Substitutions in an antibody Fv against a bacterial DUF1858 domain-containing protein

The target, a bacterial DUF1858 domain-containing protein: MQHITASTKINEILKEYPELTDYLMELGLCRADAGPDSILSWELSRAAADKGLDITSLLTELNSKI

The starting Fv, numbered sequentially along each chain: VH: QVQLVQSGAEVKKPGSSVKVSCKASGGSISGYNNHWVRQAPGQGLEWMGIIMLEYDLTYYNQRFKGRVTITADESTSTAYMELSSLRSEDTAVYYCARVDDEYYGSTFLAVWGQGTLVTVSS VL: DIVMTQTPLSLSVTPGQPASISCRSSQSLVLSNGTNLLHWYLQKPGQSPQLLIYEASNRLSGVPDRFSGSGSGTDFTLKISRVEAEDVGVYYCMQSTRILRTFGQGTKLEIK

All structures and changes in binding described here were computed, not measured.

In step 1, grafting heavy Y55W + heavy Y59K onto the starting design left its predicted grip about the same. Heavy Trp55 kept the tyrosine's contacts with target Asn11, Lys15 and Leu40 and also reached Ser41. Heavy Tyr59 had rested against target Thr21 and Met25 and hydrogen bonded to Asp22, whereas the lysine lay along Leu14 and Thr21 and bonded to the latter. Neither substitution was kept.

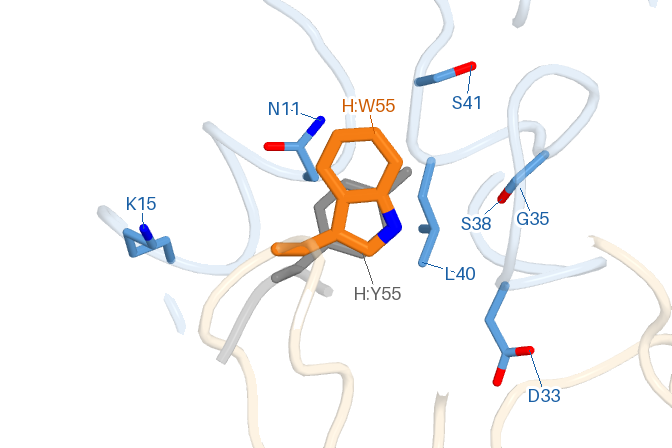
Heavy Y55W, with the old side chain in gray, the new one in orange and target residues including Asn11, Leu40 and Ser41 in blue. Throughout, dashed lines are the polar contacts of just the one model drawn; the text goes by what most predictions agree on, which may be fewer bonds.

With heavy L57F + light S96R in step 2, affinity was expected to decrease. Heavy Leu57 had sat against target Leu14 and Lys15, and light Ser96 had only grazed target Arg31. The variant could not be placed reliably, so crowding by the ring or repulsion between the arginines remained conjecture.

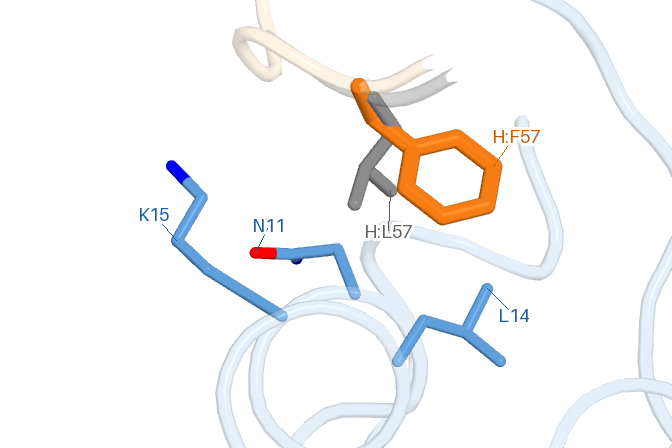
Heavy L57F laid onto the earlier design's pose, beside target Asn11, Leu14 and Lys15.

Modelled binding under heavy Y104N + light L100Q, step 3, was impaired. Heavy Tyr104 had covered target Ala34 and Gly35, while light Leu100 made slight contact with target Met25. A flat ring suits such small loop residues, and asparagine may have offered too little surface, but the pose was uncertain and either substitution could have been responsible.

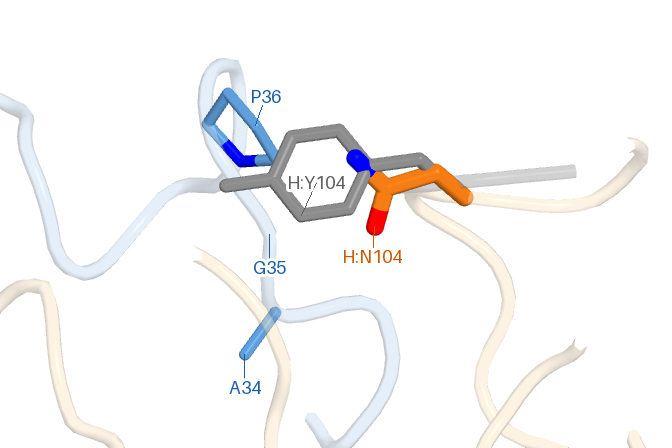
Heavy Y104N near target Ala34, Gly35 and Pro36.

Step 4, heavy Y59L + light S32R, left predicted affinity much as it was. Heavy Leu59 touched target Leu14 in place of Thr21, Asp22 and Met25. At light 32, a hydrogen bond to target Asp50 became a salt bridge, which may have offset the loss of the tyrosine. The running best did not change.

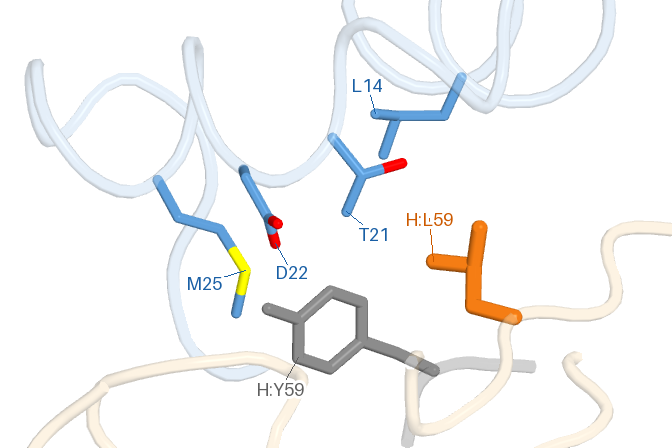
Heavy Y59L among target Leu14, Thr21, Asp22 and Met25.

For heavy Y55V + light L31D in step 5, computed affinity was similar to that of the running best. Heavy Val55 still met target Leu40 and added Ala34, and its backbone hydrogen bond went to Asn11 instead of Lys15. Light Leu31 had leaned on target Arg31, but the aspartate found no lasting partner. Elsewhere heavy Asp56 gained a salt bridge to target Lys15, while hydrogen bonds to target Asp22 and Met25 disappeared. The pair was set aside.

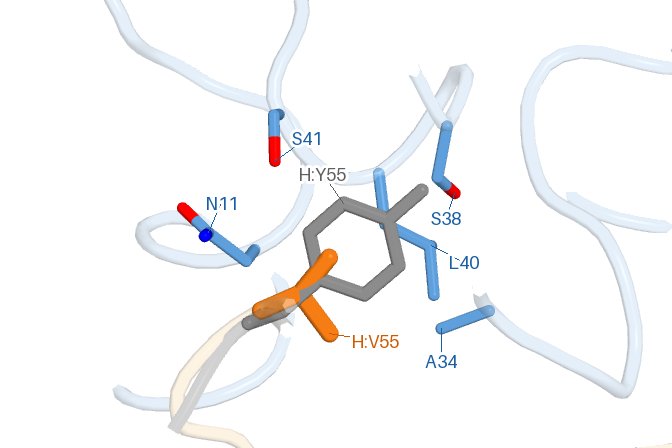
Heavy Y55V, with the old binder laid onto the new pose, near target Asn11, Ala34 and Leu40.

In step 6, grafting light L31D + light R98Q onto the running best greatly improved its predicted grip. This time light Asp31 formed a salt bridge with target Arg31, and heavy Asp56 again paired with target Lys15. Light Gln98 stayed against target Met25, though without the arginine's hydrogen bond to that backbone. Both substitutions made the light chain less positive, which plausibly suited the neighbourhood of target Arg31. Both were carried forward.

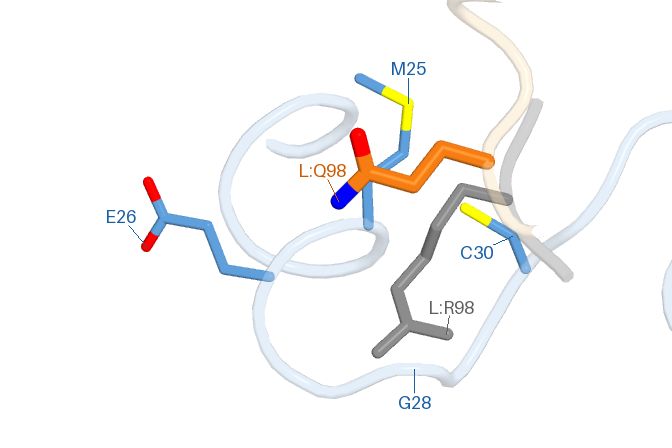
Light R98Q beside target Met25, Glu26, Gly28 and Cys30.

With heavy Y59L + light L37V in step 7, affinity was expected to fall. Heavy Leu59 again exchanged the tyrosine's contacts for target Leu14, and shortening light Leu37 removed a glancing contact with target Arg31. Both salt bridges gained in step 6 were lost. Unlike in step 4, the accompanying substitution brought no new contact that might compensate.

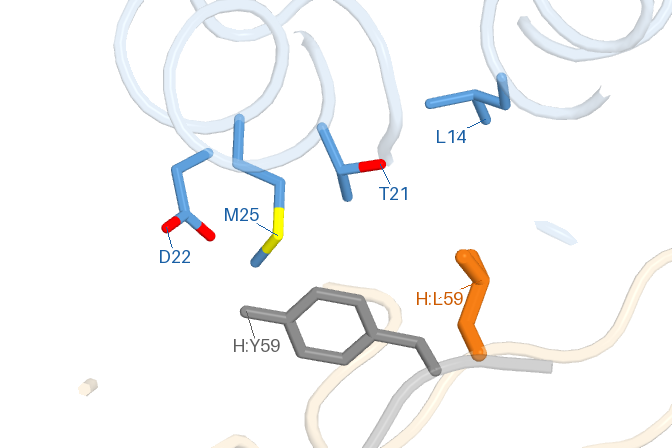
Heavy Y59L with target Leu14, Thr21, Asp22 and Met25.

Modelled binding under heavy G31S + heavy G105A, step 8, was severely impaired. Both glycines had lain at the edge of the target's Asp33 to Gly35 loop. Heavy Ser31 made no persistent contact, heavy Ala105 still brushed target Ala34 and Gly35, and the salt bridge to target Arg31 was lost. These changes hardly explained so large a drop; perhaps one of the binder loops needed glycine's backbone freedom.

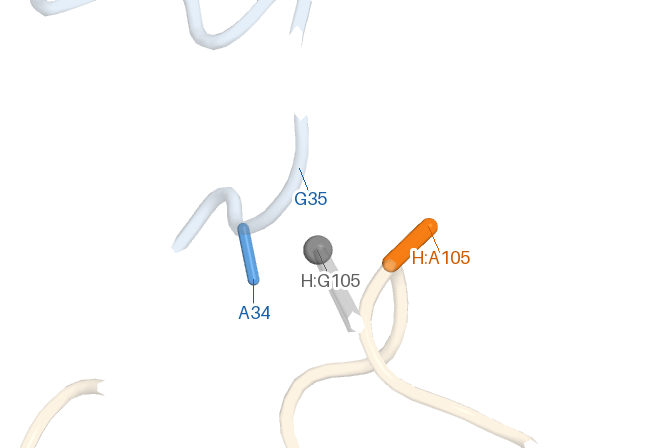
Heavy G105A next to target Ala34 and Gly35.

Step 9, heavy L57K + light T97N, sharply weakened predicted affinity. Heavy Leu57 had nestled among target Asn11, Leu14 and Lys15, and light Thr97 had skimmed target Cys30 and Arg31. A positive charge beside target Lys15 was a plausible liability, but no dependable model of the complex emerged to support that.

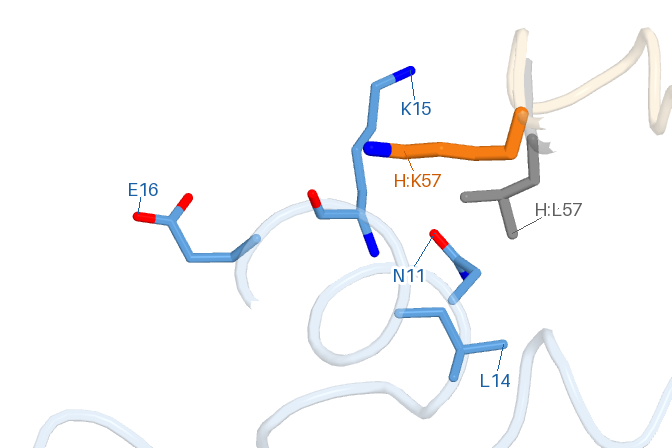
Heavy L57K laid onto the earlier design's pose, near target Asn11, Leu14, Lys15 and Glu16.

For light I99Y alone in step 10, computed affinity was far lower than that of the running best. The isoleucine had fitted against target Met25, Arg31 and Ala32, and the tyrosine traded Met25 for Cys30. Polar links to target Asp22, Arg31 and Asp50 all broke. With losses in both binder chains, the ring seemed too bulky to fit without disturbing the wider interface.

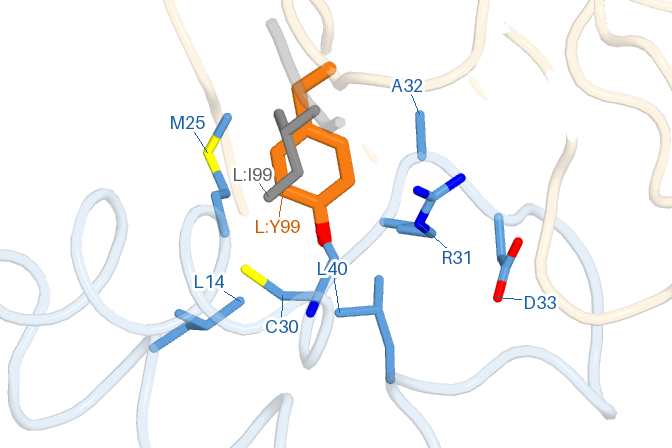
Light I99Y among target residues including Met25, Cys30, Arg31 and Ala32.

In step 11, grafting heavy Y55H + heavy T107Q onto the running best loosened its predicted grip. Heavy His55 kept the tyrosine's contacts and added hydrogen bonds to target Asn11 and Ser38, while heavy Gln107 lay on target Asp33 as the threonine had. Further bonds formed to the target loop's backbone, but the salt bridges to target Lys15 and Arg31 were lost. The new hydrogen bonds may not have repaid the cost of stripping water from polar groups.

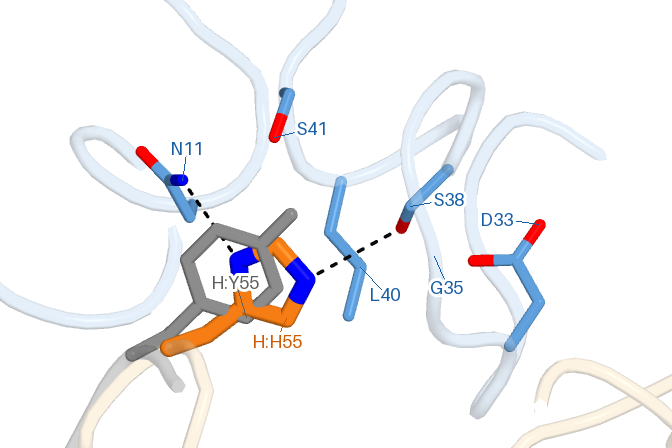
Heavy Y55H near target residues including Asn11, Ser38 and Leu40.

With heavy L57I + light R101W in step 12, affinity was expected to increase. Heavy Ile57 kept the leucine's contacts with target Asn11, Leu14 and Lys15. Light Arg101 had hydrogen bonded to the backbone of target Ala32, whereas the tryptophan pressed against that residue. Heavy Asn33 now bonded to that backbone, and heavy Glu54 to that of target Gly35. The loop apparently gained nonpolar cover while keeping polar partners, though neither substitution was tested alone. The pair entered the running best despite losing the salt bridge from light Asp31 to target Arg31.

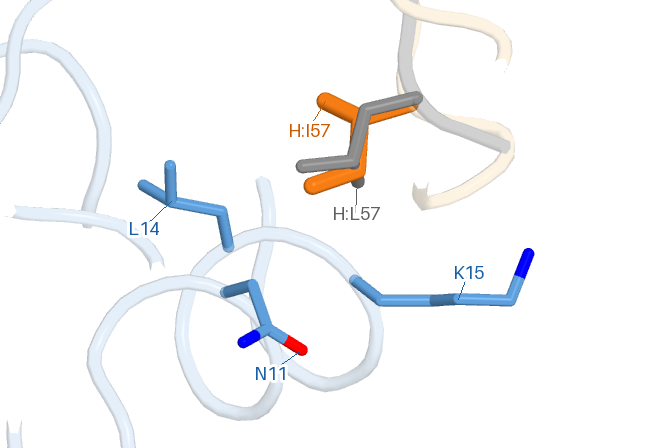
Heavy L57I beside target Asn11, Leu14 and Lys15.

Modelled binding under light Q98M, step 13, was impaired. Glutamine and methionine both lay against target Met25, so the contacts did not explain the difference. The position may simply have suited a polar amide better than a greasy side chain.

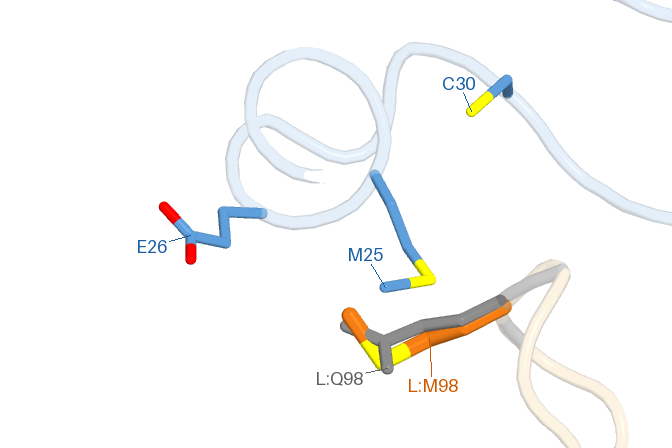
Light Q98M near target Met25, Glu26 and Cys30.

Step 14, heavy Y59W, greatly weakened predicted affinity. The tryptophan still touched target Thr21 but lacked the tyrosine's hydrogen bond to Asp22. That bond had been lost without a net penalty in steps 1, 4 and 5, so bulk probably mattered too. In keeping with that, heavy Ile57 came off target Leu14, and backbone hydrogen bonds involving target Lys15 and Ala32 were rearranged or lost.

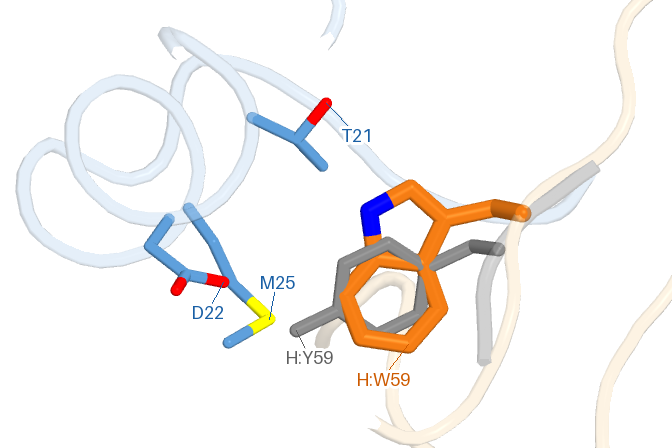
Heavy Y59W beside target Thr21, Asp22 and Met25.

For heavy Y59L + light I99L in step 15, computed affinity was lower than that of the running best. Heavy Leu59 touched target Thr21 and Cys30 but could not bond to Asp22. Light Leu99 exchanged target Arg31 for Ala32 and made a main-chain hydrogen bond with Cys30. Meanwhile heavy Met52 shifted from target Ala32 to Leu40, and heavy Asp56 let go of target Lys15. The repacking seemed to cost more than it returned.

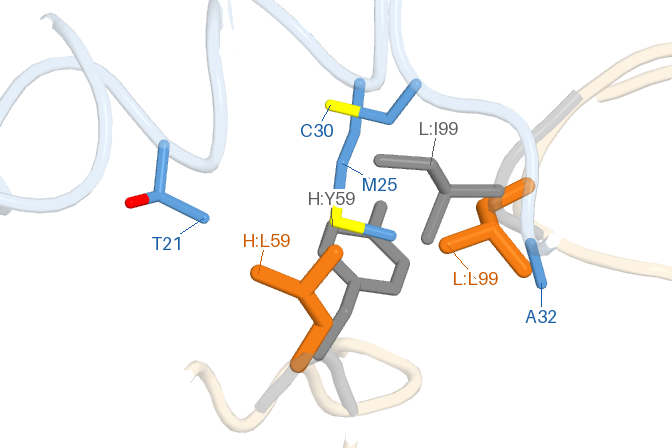
Light I99L + heavy Y59L, with the old binder laid onto the new pose, near target Thr21, Met25, Cys30 and Ala32.

In step 16, grafting light D31L onto the running best improved its predicted grip. The aspartate, without its salt bridge since step 12, had scarcely reached target Arg31, and the restored leucine lay against it again. Arginine has a long aliphatic stem, which probably gained more from a nonpolar neighbour than from an unpaired carboxylate. The reversion was kept.

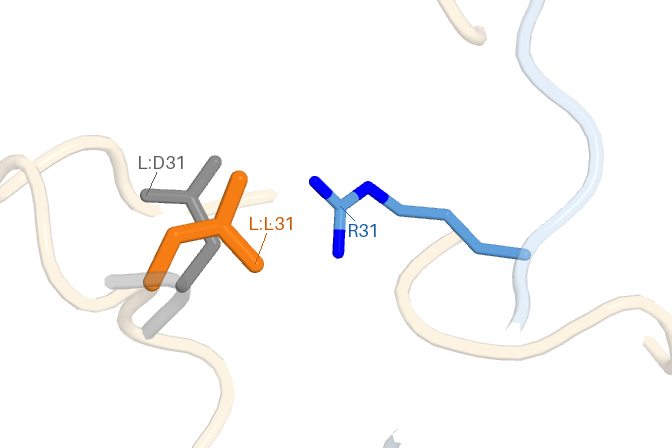
Light D31L beside target Arg31.

With heavy M52Y in step 17, affinity was expected to fall steeply. Like the methionine, the tyrosine touched target Ala32, and it also reached Leu40 and bonded to the backbone of Arg31. However, heavy Asn33 and Glu54 lost their bonds to the backbone of target Ala32 and Gly35, and heavy Tyr59 left target Met25. The rigid ring probably displaced a loop that flexible methionine had accommodated.

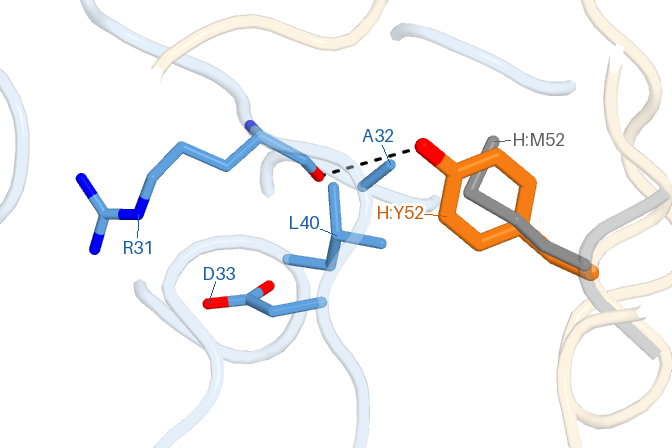
Heavy M52Y among target Arg31, Ala32, Asp33 and Leu40.

The overall best design came from step 16 and differed from the start by heavy L57I + light R98Q + light R101W. Its interface was modelled with confidence, and it was predicted to bind far better than the starting Fv.

Its sequence: VH: QVQLVQSGAEVKKPGSSVKVSCKASGGSISGYNNHWVRQAPGQGLEWMGIIMLEYDITYYNQRFKGRVTITADESTSTAYMELSSLRSEDTAVYYCARVDDEYYGSTFLAVWGQGTLVTVSS VL: DIVMTQTPLSLSVTPGQPASISCRSSQSLVLSNGTNLLHWYLQKPGQSPQLLIYEASNRLSGVPDRFSGSGSGTDFTLKISRVEAEDVGVYYCMQSTQILWTFGQGTKLEIK

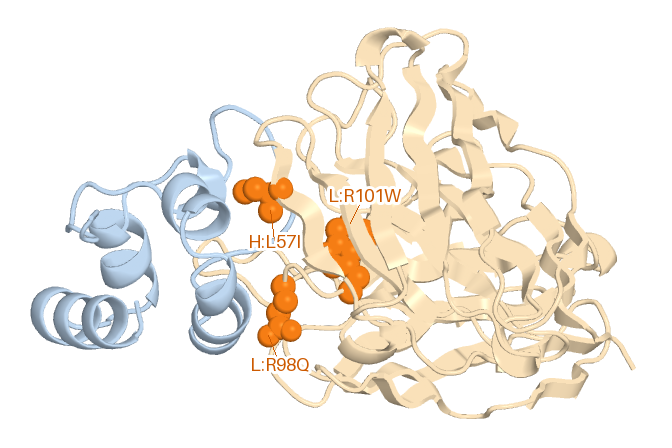
The whole final complex, with the target in pale blue, the binder in pale orange and the side chains that differ from the start as orange spheres.

Taken together, the predictions favored a close fit around the target's Cys30 to Gly35 loop. Heavy Met52 and light Trp101 covered target Ala32, heavy Thr107 and Tyr104 lay along target Asp33 to Gly35, and polar heavy Asn33 and Glu54 held the loop's backbone. Aliphatic light Ile99 and Leu31 met target Arg31, with leucine preferred to an aspartate that had lost its salt bridge.

On the target's helices, the models favored a branched aliphatic residue at heavy 57 against target Asn11, Leu14 and Lys15, and tyrosine at heavy 59 for target Thr21, Asp22 and Met25. Neutral, polar glutamine suited light 98 beside target Met25, whose backbone it bonded to in the final model. Heavy Asp56 paired with target Lys15, and light Ser32 with target Asp50, while heavy 55, against target Leu40, appeared to accept nonpolar residues of different sizes.

The predictions argued most clearly against added aromatic bulk at heavy 52, heavy 59 and light 99, and also against methionine at light 98. On the weaker evidence of paired substitutions, they discouraged lysine or phenylalanine at heavy 57 and replacing heavy Gly31, Tyr104 or Gly105. New local contacts often failed to help predicted binding when established ones were lost elsewhere.